Side-chain replacements in a minibinder against YqfC

The target is sporulation protein YqfC from Bacilli.

Target sequence: MKKLFQTDPLIEIVNNNQLRLIGSYKFLEASEQHCSFIYEDFSILIKANRVHIDVLKEVEFIIHVENLLSIEMKRQVNDYGKI

Starting minibinder sequence: GEAEVEALMLEMMRENGLDPNKPYQQTVALAIASEAFKRGDPAGELIAGILAKKLIATKDKIVLKYSITVAKNYKNKKLIKALKKAYEEVLAAQ

All structures and binding outcomes described here are computed predictions, and none has been measured.

The first mutant carries Y66W in helix 4 of the binder, and its predicted affinity decreases sharply relative to the starting design, which serves as the baseline. The tyrosine hydrogen-bonds to the backbone of target V51 and I53 and lies against H52 and I53. With tryptophan, the binder cannot be placed reliably on the target. A plausible reading is that the larger ring, lacking a hydroxyl, cannot meet this strand in the same way.

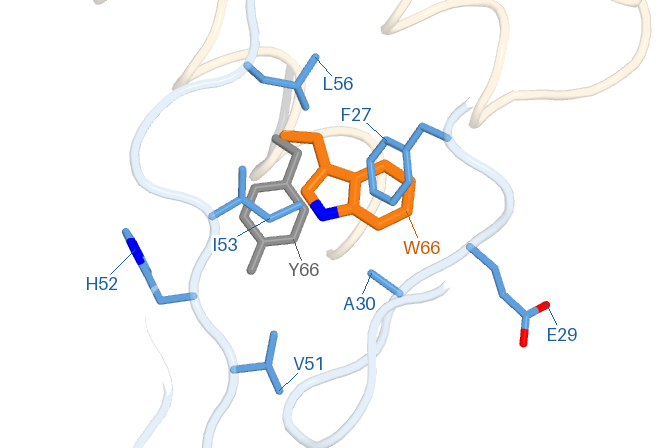
Y66W laid onto the earlier design's pose, with the old side chain in gray, the new one in orange and target residues, including V51, H52 and I53, in blue. These views use one predicted model apiece and draw its polar contacts as dashes; the discussion ignores those that don't recur across predictions.

K65L, at the neighboring position, is predicted to impair binding. The binder's lysine forms a salt bridge with target E32, which uncharged leucine cannot do. Losing that pairing may be the cause, although the mutant gives no dependable model of the complex to inspect.

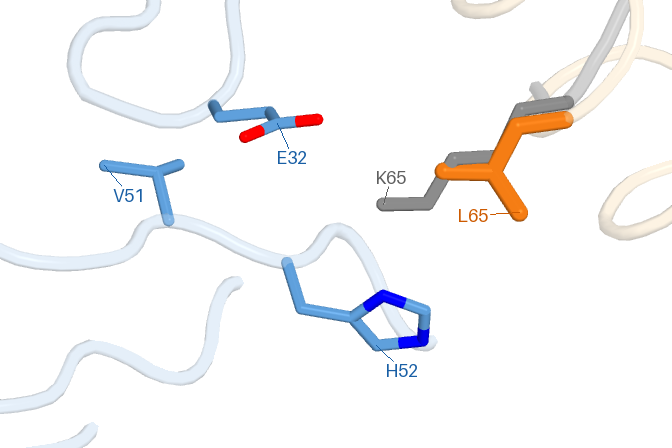
K65L with target E32, V51 and H52.

With G17Y, in a binder loop, predicted affinity increases greatly. The glycine uses its backbone to hydrogen-bond to target K26, whereas the tyrosine only grazes target Y25, which hardly explains so large a gain. Other contacts shift as well. Binder Q25 gains a hydrogen bond to the backbone of target F27, binder V28 moves from target F27 to Y25, and binder T27 eases away from target L56. Binder E35 is also no longer close to the like charge of target E58. The benefit may therefore come from a resettling of helix 2. This mutant becomes the baseline.

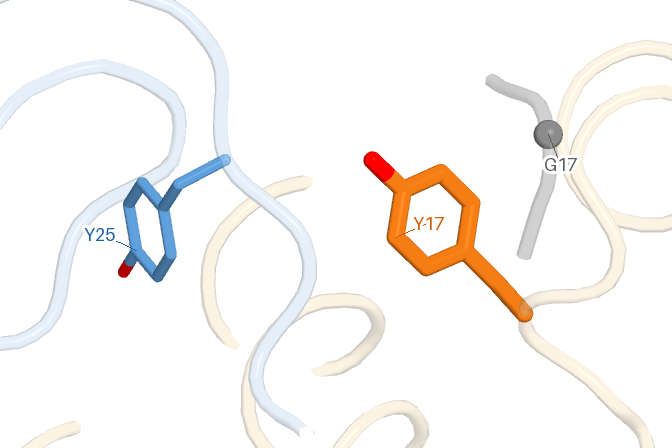
G17Y beside target Y25, with the old binder laid onto the new pose.

Q25Y, in helix 2, is predicted to impair binding severely. The glutamine rests against target K26 and hydrogen-bonds to the backbone of target F27, while the mutant has no trustworthy bound arrangement. A slender, flexible amide probably reaches this strand in a way that a rigid aromatic ring cannot.

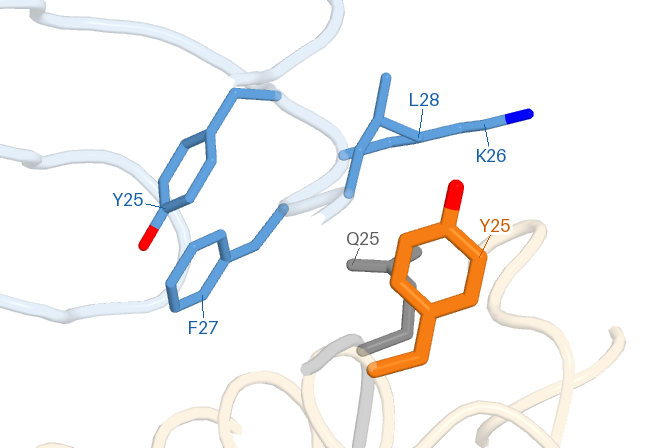
Binder Q25Y laid onto the earlier design's pose, with target Y25, K26, F27 and L28.

T27I leaves predicted binding essentially unchanged. The threonine only brushes target F27 and L56, and isoleucine makes fuller nonpolar contact with L56. Binder V28 also regains target F27, but binder K38 comes near the positive charge of target K57. These effects may cancel, or each may matter little. The baseline keeps threonine.

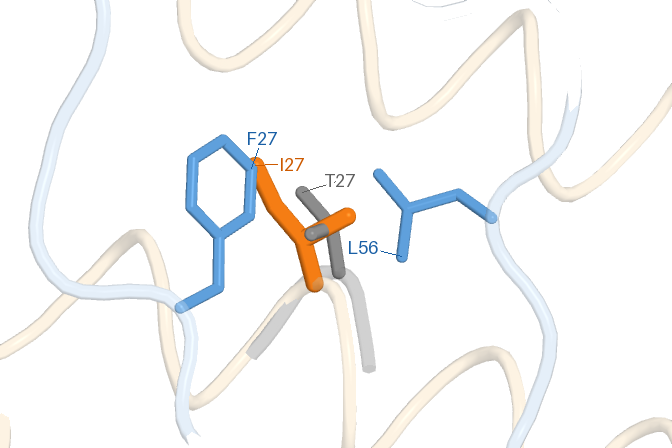
Binder T27I with target F27 and L56.

Y24F+V28Q, a pair of replacements in helix 2, is predicted to improve binding. Phenylalanine preserves the ring's contacts along target F27, L28, E29 and A30, giving up the tyrosine's hydrogen bond to the A30 backbone. At binder position 28, valine simply leans on target Y25, whereas glutamine contacts both Y25 and F27 and hydrogen-bonds to their backbones. Elsewhere, binder Q25 loses its bond to target F27, and binder E35 and K38 approach like charges on the target. The new glutamine's bonds plausibly outweigh these costs, but neither replacement is tested alone, so the credit belongs to the pair. Both join G17Y in the baseline.

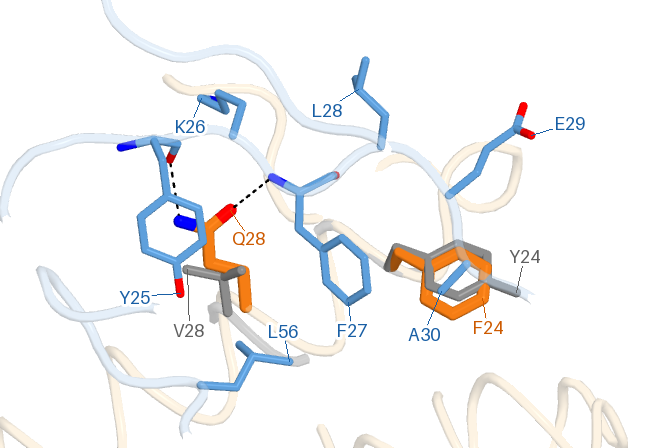
Y24F+V28Q with the target stretch from Y25 to A30 and target L56.

Predicted binding is greatly reduced by A31V, further along helix 2. Alanine fits against target L56 and K57, but valine retains only L56. In helix 4, binder I62 parts from target A30 and binder K65 loses its salt bridge with target E32. These distant losses suggest that the branched side chain is too bulky for the site and displaces the binder.

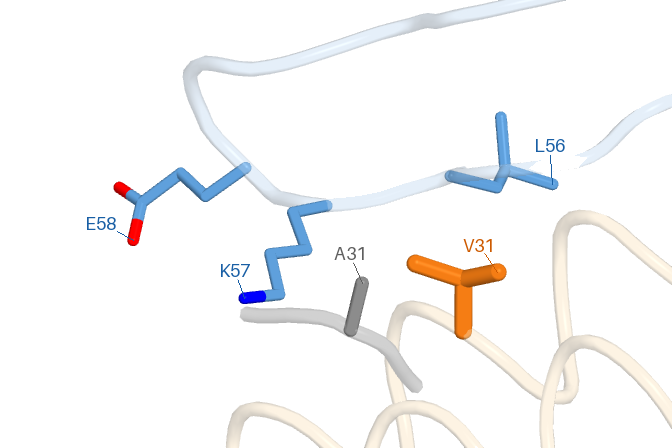
A31V with target L56, K57 and E58.

For E15D+V70L, predicted affinity decreases steeply. In the baseline, the backbone of binder E15 in helix 1 hydrogen-bonds to target K26, and binder V70 in helix 4 sits against target L56. The mutant's position on the target is uncertain. Leucine might crowd L56, and aspartate is less favorable in a helix than glutamate, but the two effects cannot be separated.

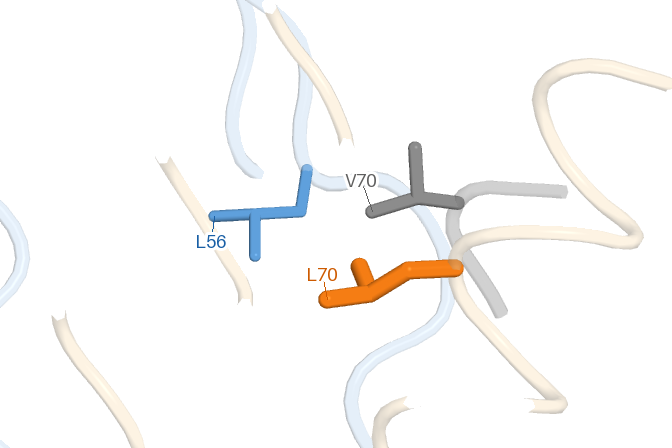
The V70L replacement with target L56.

Y66W, now made in the baseline carrying G17Y+Y24F+V28Q, is predicted to impair binding. Here the tyrosine contacts target A30 and I53 and hydrogen-bonds to the V51 backbone. Tryptophan spreads further, over target F27, A30, I53 and L56, but lacks that bond. Binder T69 gains contact with target I53 and binder Q25 recovers its bond to target F27, while binder I62 leaves target A30 and the salt bridge from binder K65 to target E32 breaks. Broader nonpolar contact apparently does not repay the interactions lost, and tyrosine stays.

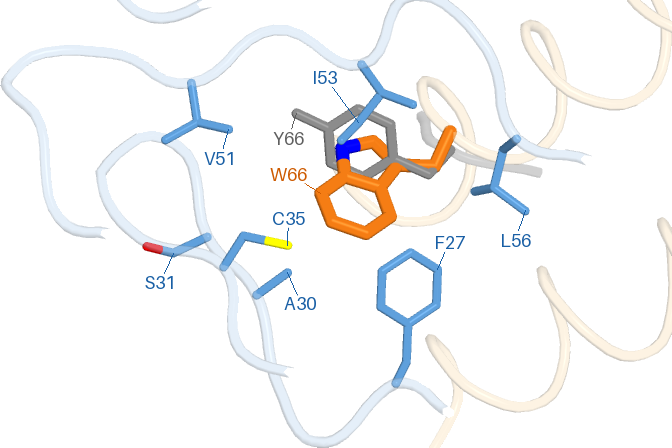
Y66W among target residues including F27, A30, V51, I53 and L56.

With K22N, in the loop before helix 2, predicted affinity increases. The lysine has no lasting contact with the target, whereas asparagine hydrogen-bonds to the backbone of target L28. In addition, the backbone of binder Y17 bonds to target K26, binder Q25 bonds to the backbone of target F27, and binder K38 is no longer near target K57. The short amide seems well placed to fasten the loop to this strand, which may steady its neighbors too. K22N is carried into the baseline.

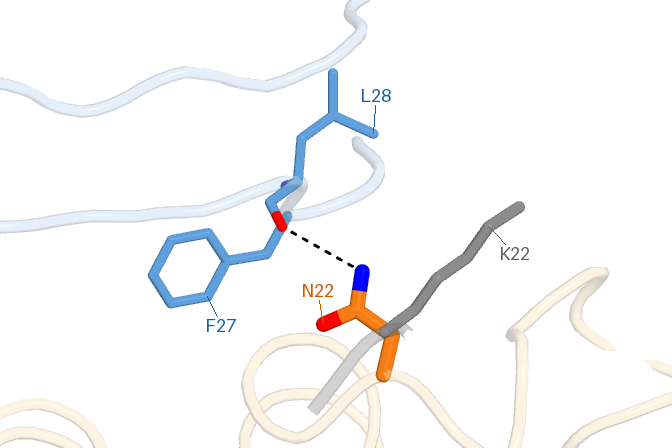
K22N with target F27 and L28.

F24P+Y74Q is predicted to impair binding strongly. Proline at binder position 24 still meets target F27, L28 and E29 but no longer reaches A30. Binder Y74 lies along target K57 and hydrogen-bonds to the E58 backbone, while glutamine there makes only glancing contact with K57. The bonds from binder N22 and Y66 to target L28 and V51, respectively, disappear too. Proline may distort helix 2, and losing either ring may loosen the fit, but each replacement's share is unknown.

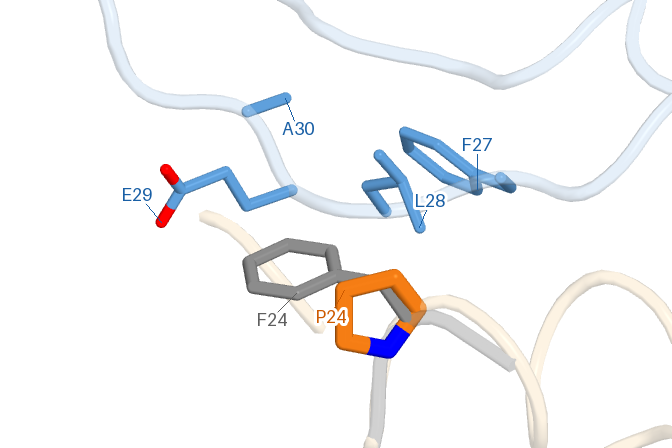
The F24P replacement with target F27, L28, E29 and A30.

After the charge reversal E35R in helix 2, predicted binding is about the same. The glutamate touches target E58, bringing two negative charges together. Arginine keeps the contact and removes the mismatch, though it forms no salt bridge. Binder Q28 gains contact with target K26, and binder I62 loses target A30. Charge at this position seems to count for little, perhaps because water screens it, and the baseline retains glutamate.

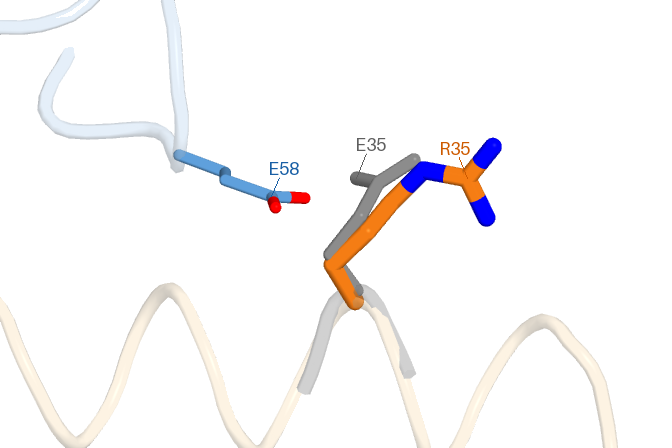
E35R with target E58.

Y66I brings a large decrease in predicted affinity. In this baseline the tyrosine lies against target A30 and I53 and hydrogen-bonds to the backbone of V51 and I53. The isoleucine mutant yields no convincing complex. Since both a smaller and a larger hydrophobic side chain fare worse, the site appears to favor tyrosine's particular combination of reach, flat ring and hydroxyl.

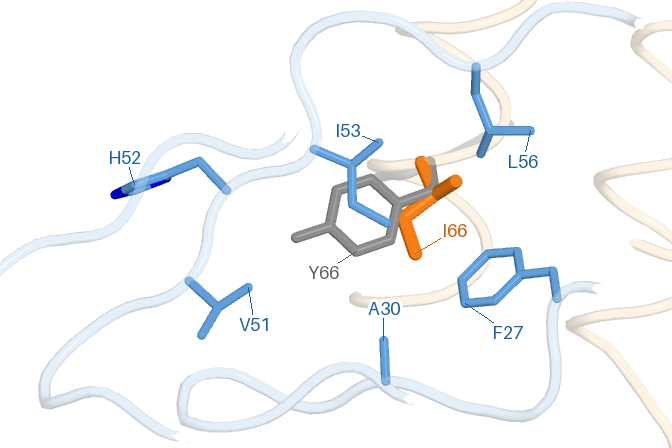
Y66I laid onto the earlier design's pose, with target residues including A30, V51 and I53.

A33I, in helix 2, is predicted to impair binding greatly. The alanine is only marginally in contact with target M1, and the mutant cannot be positioned with any certainty. So faint a contact does not explain the result. One possibility is that isoleucine disturbs the packing of the binder's own helices.

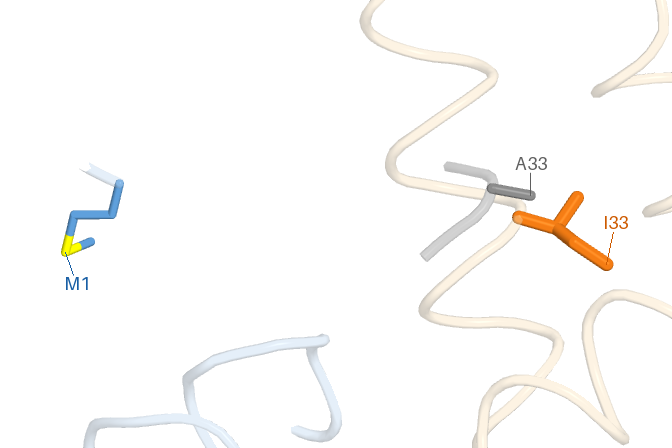
A33I with target M1.

Predicted binding is reduced by the loop replacement L18M. Leucine just skims target K26, and methionine makes no persistent contact with the target, although binder Q28 picks up target L56. These small differences offer no clear cause. The branched leucine may help to hold the loop in shape.

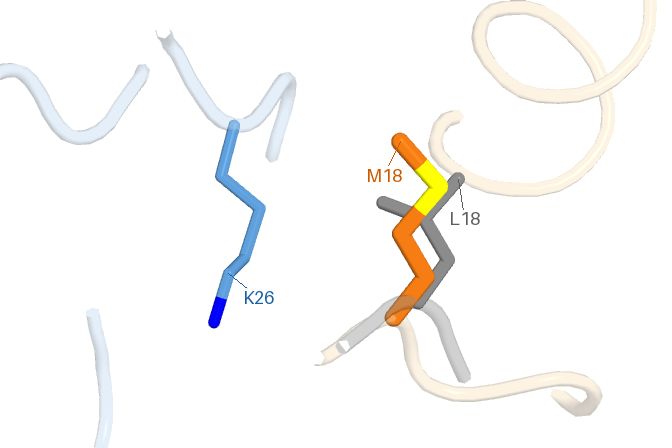
L18M with target K26.

With F24M, predicted affinity decreases sharply. The binder's phenylalanine spans target F27, L28, E29 and A30, whereas methionine reaches only F27. Tyrosine also covers the whole stretch, and proline only part of it, which suggests that a broad aromatic face suits this strand and that hydrophobicity alone is insufficient. The baseline keeps phenylalanine.

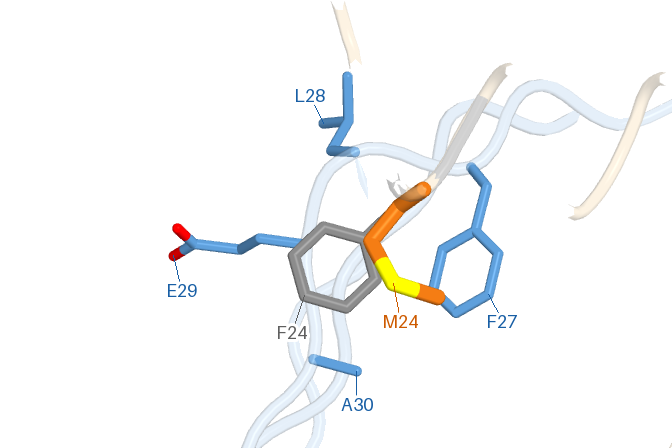
F24M with target F27, L28, E29 and A30.

The best design overall carries G17Y+K22N+Y24F+V28Q. Its predicted binding is greatly improved over the start, and its interface is modelled with confidence.

Final sequence: GEAEVEALMLEMMRENYLDPNNPFQQTQALAIASEAFKRGDPAGELIAGILAKKLIATKDKIVLKYSITVAKNYKNKKLIKALKKAYEEVLAAQ

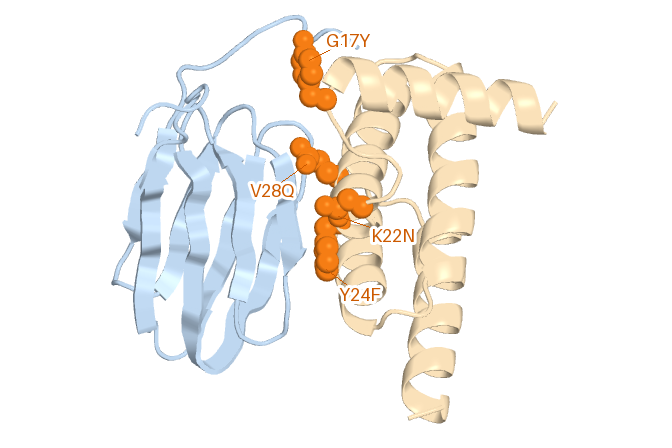
The whole final complex, with the target in pale blue, the binder in pale orange and the side chains that differ from the start as orange spheres.

The predictions favor a binder that offers hydrogen bonds to the backbone of two YqfC strands while covering the side chains beside them. Along target Y25 to A30, this calls for amides at binder positions 22, 25 and 28 (asparagine, glutamine and glutamine) and an aromatic ring at 24, with the evidence for Q28 coming only in combination with F24. Tyrosine is strongly preferred to glycine at binder position 17, although its direct contacts do not show why.

Along target V51 to E58, the predictions favor tyrosine at binder position 66 and a small alanine at 31. Binder V70 covers target L56, and binder N73 and Y74 add hydrogen bonds to the target backbone, though none of these three is tested on its own. Lysine is preferred to leucine at binder position 65, even though its salt bridge is not a feature of the final model, and leucine is preferred to methionine at 18.

The changes to avoid in the binder are extra bulk at A31 or A33, an aromatic ring in place of Q25, a flexible chain in place of F24, and trading the hydroxyl of Y66 for more nonpolar surface. Adding hydrophobic contact at binder position 27 or reversing the charge at 35 brings no predicted gain.